# Lecture Notes: Building a Binder Interface on a STAS Domain

The target is a STAS domain-containing protein from Actinocrinis.

Target sequence: MSGSTRKDTLVLTTTNEPPGLSVSGVLDIPDVDAFSLALHEAATRVEGNVSVDLSGLRAACAEGLLAMVNAARRLASEDRQLIARSLSTPQRQLLKLAGWDRAPGLVVAE

Starting binder sequence: NSNEEIKVLNKLKIKDENGDDLYIYLEEVFDKDTGKISYYVDIYDEDGDLEWFVSLNKKSSDEFYEKIEEAQKEEEKKEKQ

Modelled complex:
Amino acid sequence: MSGSTRKDTLVLTTTNEPPGLSVSGVLDIPDVDAFSLALHEAATRVEGNVSVDLSGLRAACAEGLLAMVNAARRLASEDRQLIARSLSTPQRQLLKLAGWDRAPGLVVAE
Amino acid sequence: NSNEEIKVLNKLKIKDENGDDLYIYLEEVFDKDTGKISYYVDIYDEDGDLEWFVSLNKKSSDEFYEKIEEAQKEEEKKEKQ
Repeated sequence: MSGSTRKDTLVLTTTNEPPGLSVSGVLDIPDVDAFSLALHEAATRVEGNVSVDLSGLRAACAEGLLAMVNAARRLASEDRQLIARSLSTPQRQLLKLAGWDRAPGLVVAE
Repeated sequence: NSNEEIKVLNKLKIKDENGDDLYIYLEEVFDKDTGKISYYVDIYDEDGDLEWFVSLNKKSSDEFYEKIEEAQKEEEKKEKQ
């Protein structure tokens, strides 16, 4: 049931401890290219794993979540991981339904 | 919203890691003002509160439809065993 407005501003913040990205707001289709770029930049800024803090993510599009999954796959080819942090239980169950929780390089942290 | 028509394309009830019920709905939303069709997968808790939603394009909606069908079949299989 979705009778309300589902638009909000996406805010992407570079993090350093752990290195990666913090995501807040709504990740909608127009934001996917910016999100993909931010993930790539985070991955090139460091040599190790990339942490993505999702505690502020209130809504997403499938394309945006897949951008994160694809970033994890690319990191896996370099023996690195994308660590998706602070997902709620419903969010983790949705990734499991989609089969994305098992993607190469993706670690879903509680 | 009286300017939207919502059709539930598929649904699923699952248990979370704590044993609580979660309800997943795949929805088609028609905006009467613009004529646009949007797709969403929504997750509600057992109290009926919306916990999360993900917007989908048509391709992703079709893929989630199939994922929900697969999950329904797995749940049915468990109950019969």

Every structure here, and every rise, fall or absence of change in binding, is a computational estimate, not a measurement.

## The fourth strand

Step 1 was W52L. W52, on the binder's fourth strand, lay against the target's A60, L65, Q91 and L94, and its side chain hydrogen-bonded to the backbone of the target's R58. All told, the W52L variant was predicted to bind the target far more weakly, so the parent sequence stayed as it was. The model found no reliable placement for L52. Leucine is smaller and has no aromatic ring, which may have left this broad contact poorly filled.

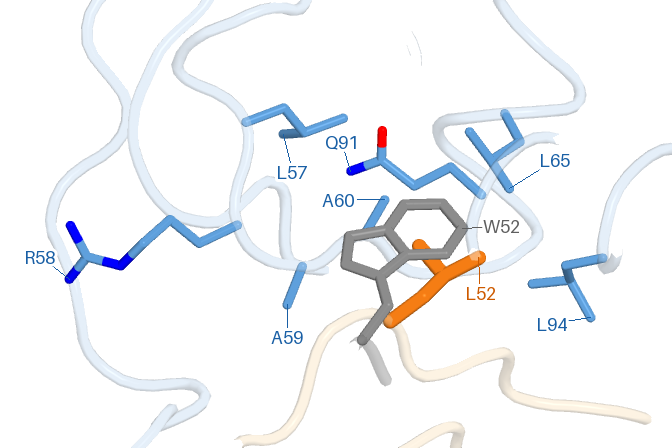
Close-up of W52L, with the old side chain in gray, the new one in orange and target residues including R58, A60, Q91 and L94 in blue. In every panel, a dashed line is a polar contact in that particular model; the text counts only contacts that most of the models share.

Step 2 was V54H, two residues along the same strand. V54 sat against the target's A60, C61, A62 and L94, a mostly nonpolar patch. Per the model, binding after V54H, relative to the parent sequence, moved sharply downward, and the substitution was dropped. Again the variant had no dependable pose. Histidine is bulkier and more polar than valine, a likely mismatch for these neighbors.

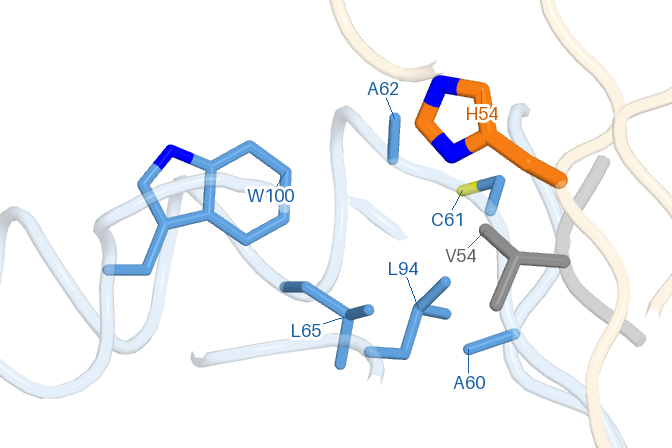
Close-up of V54H, laid onto the earlier design's pose, with target residues including A60, C61, A62 and L94.

Step 3 returned to position 52 with W52M, replacing the same tryptophan and its contacts with R58, A60, L65, Q91 and L94 of the target. With W52M, the binder was expected to bind far less tightly, and the parent sequence was kept. M52 still met Q91 and L94 but lost the rest; nearby, V54 let go of A60 and N57 no longer rested on E63. Methionine is flexible and nonaromatic, so it probably covered the surface less well than the ring system had.

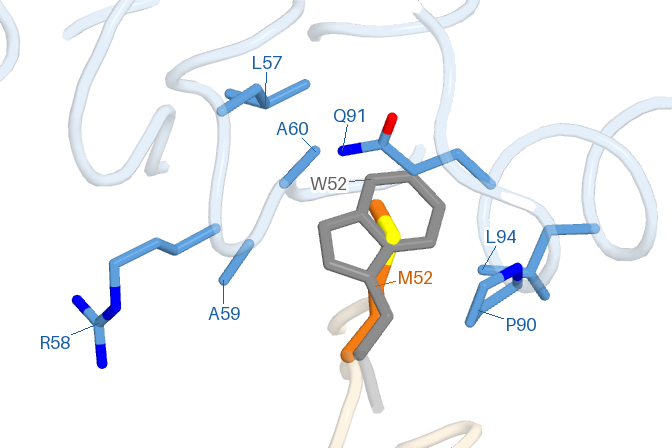
Close-up of W52M, with target residues including R58, A60, Q91 and L94.

## The third and first strands

Step 4 was Y40F, on the third strand. Y40 only brushed the target's R6, and the substitution removed just its hydroxyl group. Once Y40F was in the sequence, predicted affinity was about unchanged, and the parent sequence stayed in place. F40 had no lasting contact with the target. The hydroxyl seems to have contributed little here.

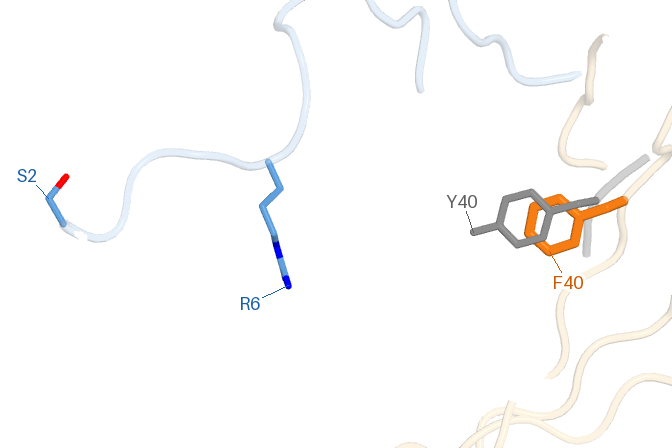
Close-up of Y40F, with the target's S2 and R6.

Step 5 was I14L, on the first strand, where I14 rested on the target's Q93. All told, the I14L variant was predicted to bind the target about equally well, and it was not carried forward. L14 made only a light contact with Q93. The two side chains are similar in size and both nonpolar, which may be why the swap mattered so little.

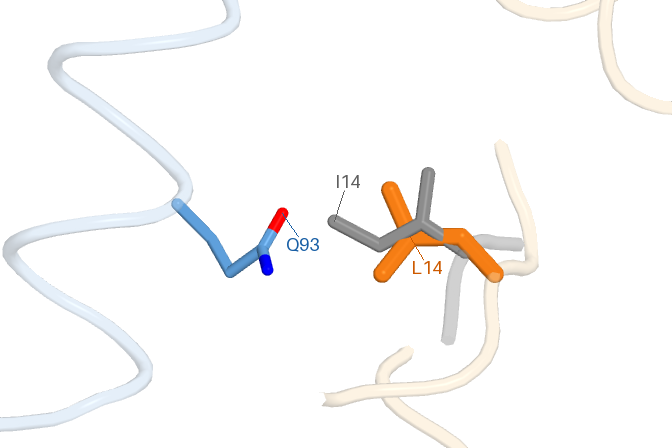
Close-up of I14L, with the target's Q93.

## The fourth strand and the helix

Step 6 was W52F. The parent sequence still had W52, with its contacts to A60, L65, Q91 and L94 and its hydrogen bond to the backbone of R58. Per the model, binding after W52F, relative to the parent sequence, moved upward, and F52 was carried forward. F52 lay against the target's L57, R58, A59, Q91 and L94, while the neighboring F53 gained a backbone-to-backbone hydrogen bond with A60. Some contacts of V54, N57 and F64 were lost. Phenylalanine keeps an aromatic ring in a smaller side chain, which may suit this site; the lost side-chain hydrogen bond was evidently not essential in the model.

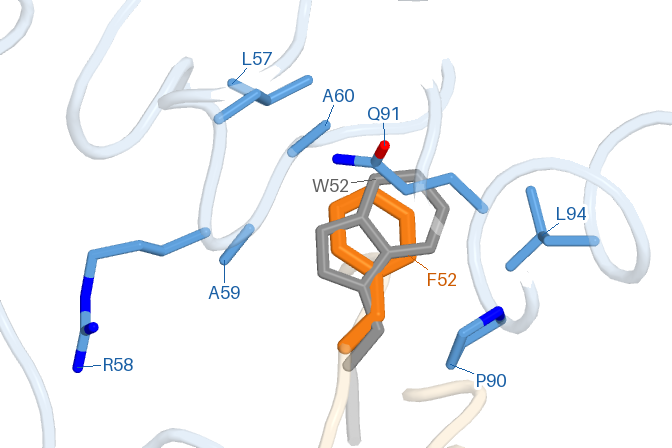
Close-up of W52F, with target residues including L57, R58, A59, Q91 and L94.

Step 7 was K67Q, on the binder's first helix, where K67 lay along the target's L97. With K67Q, the binder was expected to bind less tightly, so K67 was retained. Q67 still touched L97, and F64 exchanged a contact with W100 for one with L94. The substitution removed a positive charge, but the contacts do not explain the drop.

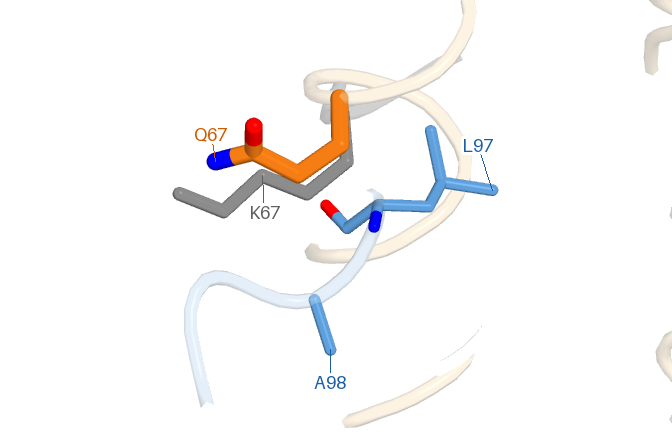
Close-up of K67Q, with the target's L97 and A98.

Step 8 was F53W, back on the fourth strand. F53 rested on the target's A59 and shared a backbone-to-backbone hydrogen bond with A60. Once F53W was in the sequence, predicted affinity was higher, and W53 joined the parent sequence. W53 kept both contacts and also reached R6 and V26. Elsewhere, D42 formed a salt bridge with R6, E4 met S2 and F64 met L94, while N57 lost its hydrogen bond to E63. The larger aromatic surface of tryptophan is the likeliest source of the gain.

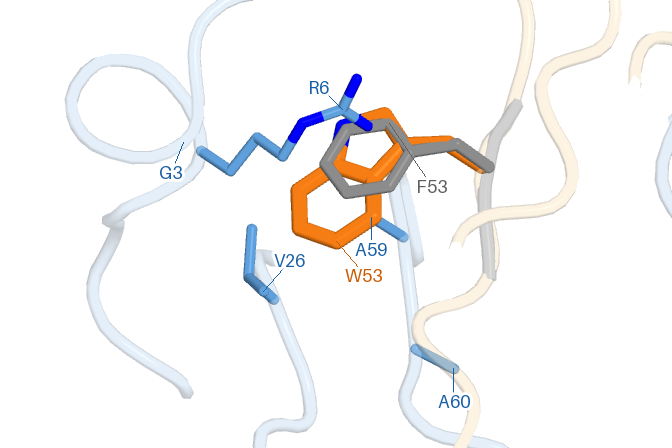
Close-up of F53W, with target residues including R6, V26, A59 and A60.

## The third strand, the N-terminus and the loops

Step 9 was I43E, on the third strand, where I43 sat against the target's P90 and L94. All told, the I43E variant was predicted to bind the target far more weakly, and I43 stayed. E43 still lay against P90 and L94, but contacts from E4 to S2, F64 to W100 and I68 to L97 disappeared. A negative charge beside two nonpolar residues is a plausible cause.

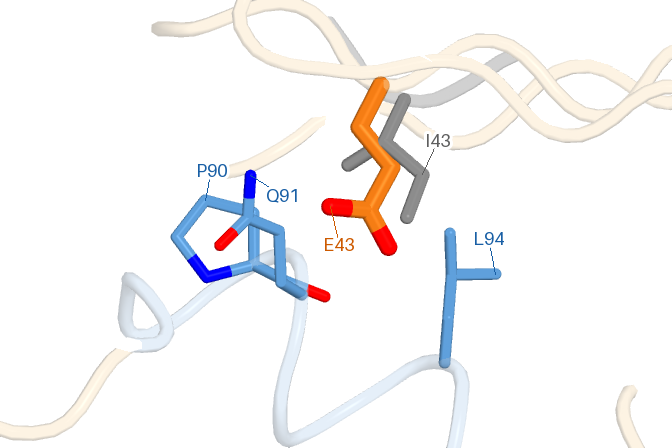
Close-up of I43E, with the target's P90, Q91 and L94.

Step 10 was N1S, at the binder's first residue, where N1 made slight contact with the target's S2 and S4. Per the model, binding after N1S, relative to the parent sequence, moved neither clearly up nor down, and N1 was kept. S1 held no consistent contact. One small polar residue had replaced another at a spot with little contact to lose.

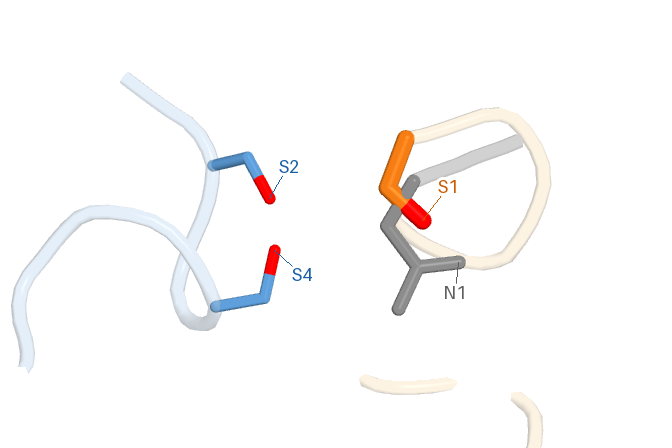
Close-up of N1S, with the target's S2 and S4.

Step 11 was L50F, in the loop before the fourth strand, where L50 rested on the target's M1. With L50F, the binder was expected to bind far less tightly, and the substitution was set aside. F50 only grazed M1. N57 regained its hydrogen bond to E63, but E4 lost S2, F52 lost L94 and F64 lost W100. The bulkier ring may have fitted poorly here.

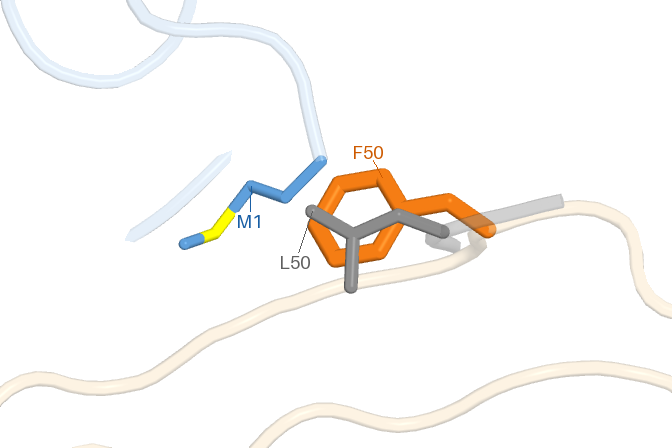
Close-up of L50F, with the target's M1.

Step 12 was E17D, in a loop after the first strand. E17 formed a hydrogen bond to the target's T89 and a salt bridge with R92. Once E17D was in the sequence, predicted affinity was about unchanged, and E17 remained. D17 kept the salt bridge but lost the hydrogen bond. Its side chain is shorter but carries the same negative charge, which may explain the small effect.

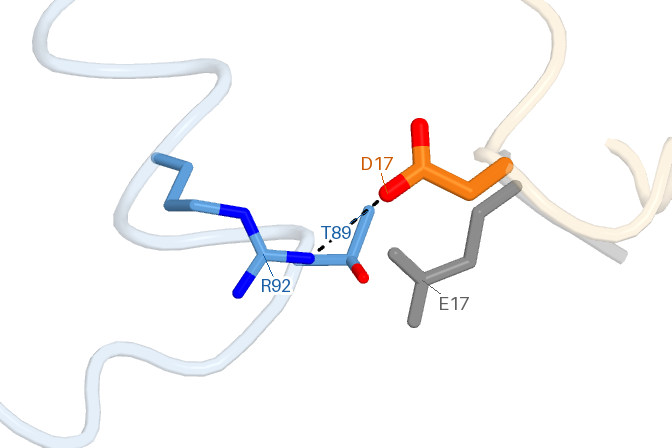
Close-up of E17D, with the target's T89 and R92.

## Strands and helix together

Step 13 combined I14T and F64A. I14 rested on the target's Q93, while F64, on the helix, covered L94, L97, A98 and W100. All told, the I14T and F64A variant was predicted to bind the target far more weakly, and neither substitution was kept. Neither new residue held a lasting contact, and I68 lost L97, although the backbone of K15 gained a hydrogen bond to Q93. Both changes removed nonpolar surface, a likely cause, but their shares cannot be separated.

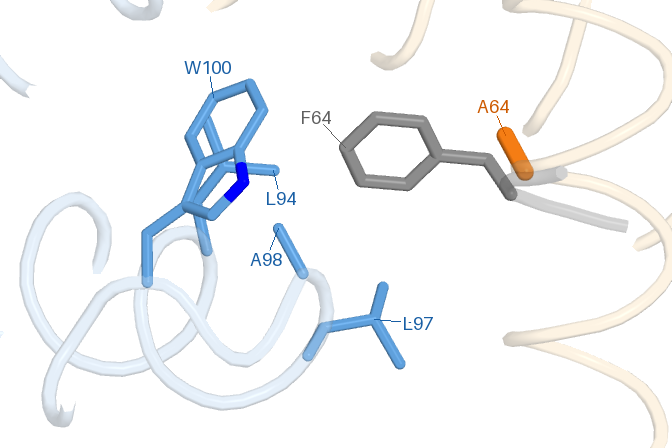
Close-up of F64A, with the target's L94, L97, A98 and W100.

Step 14 combined D16E and S60Y. D16, on the first strand, lay against the target's T89, and S60, on the helix, just brushed A62. Per the model, binding after D16E and S60Y, relative to the parent sequence, moved upward, and both were carried forward. E16 kept T89 and added a hydrogen bond to Q93; Y60 spread over A62, E63 and L66. L22 also reached T89, while E17 lost its salt bridge with R92 and K78 came near the like-charged K96. Longer reach at 16 and more surface at 60 may both have helped, but the pair was not tested apart.

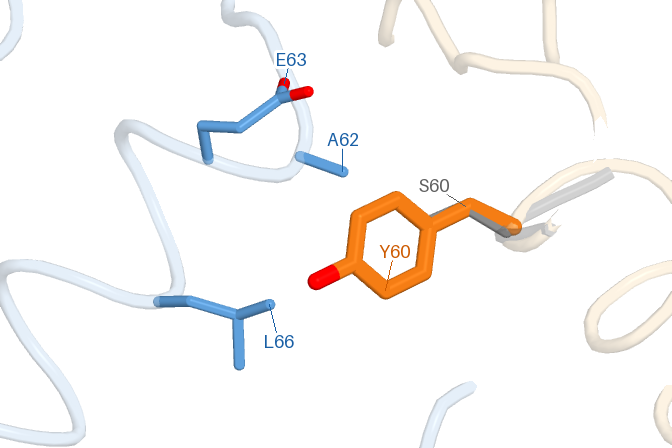
Close-up of S60Y, with the target's A62, E63 and L66.

Step 15 combined S55Y and F64M. S55, on the fourth strand, shared backbone-to-backbone hydrogen bonds with the target's A60 and A62, and F64 covered L94, L97, A98 and W100. With S55Y and F64M, the binder was expected to bind far less tightly, and the parent sequence stood. Y55 kept the backbone bonds and added contacts with V26 and C61, but M64 retained only L97. E4 lost S2, and W53 lost V26. The reduced contact at 64 is one possible reason, though the pair leaves the cause open.

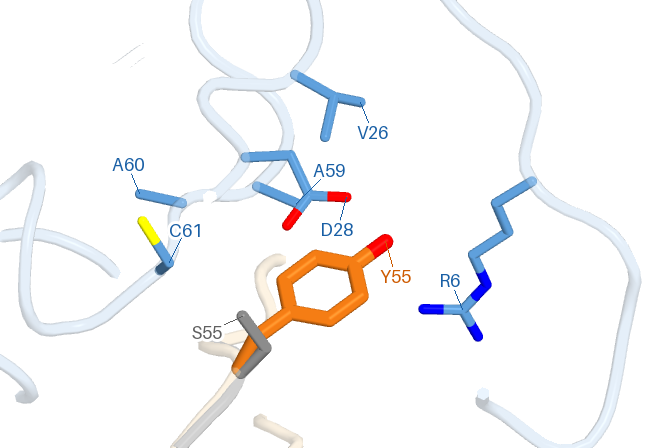
Close-up of S55Y, with target residues including V26, A59, A60 and C61.

Step 16 was F52R. F52 lay against the target's L57, R58, A59, Q91 and L94. Once F52R was in the sequence, predicted affinity was far lower, and F52 stayed. R52 sat against R6, which carries the same charge. E4 lost its hydrogen bonds to S2 and the backbone of G3, and E16 lost T89, while N57 regained its hydrogen bond to E63. Loss of the ring and repulsion between like charges probably both counted.

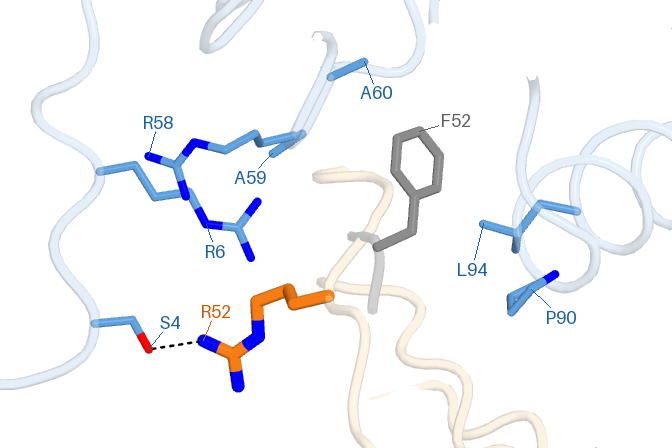
Close-up of F52R, with target residues including R6, R58, A59 and L94.

## The whole interface

The best design was the parent sequence from step 14, carrying W52F, F53W, D16E and S60Y. It was predicted to bind far more strongly than the starting binder.

Final binder sequence: NSNEEIKVLNKLKIKEENGDDLYIYLEEVFDKDTGKISYYVDIYDEDGDLEFWVSLNKKYSDEFYEKIEEAQKEEEKKEKQ

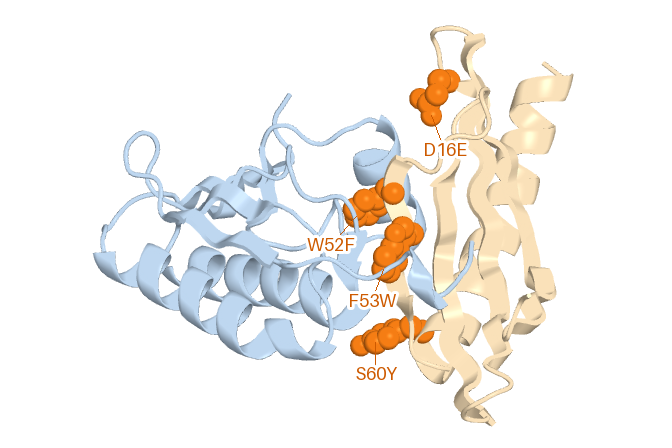
The whole final complex, with the target in pale blue, the binder in pale orange and the side chains that differ from the start as orange spheres.

## What this target wants from a binder

The predictions favor a fourth strand with aromatic residues at 52 and 53. At 52, phenylalanine did better than tryptophan, while leucine, methionine and arginine all fell far behind; at 53, tryptophan did better than phenylalanine. Between the strand's backbone contacts, position 54 favored the compact, nonpolar valine over histidine.

Around the target's P90 and L94, the predictions favor isoleucine at 43 and disfavor a negative charge there. Leucine at 50 was preferred to the bulkier phenylalanine, and lysine at 67 to glutamine, the latter for reasons the contacts leave unclear.

On the helix, F64 spans L94, L97, A98 and W100. Both variants that replaced it fared far worse, but each carried a second substitution, so its importance is likely, not isolated. The same doubt covers threonine at 14 and tyrosine at 55. Glutamate at 16 and tyrosine at 60 were favored as a pair.

Positions 1, 17 and 40 tolerated the close substitutions tried, as did 14 when isoleucine became leucine. For this target, then, the predictions favor keeping the nonpolar and aromatic core well filled, and avoiding charge at 43 and 52, before adjusting the edges.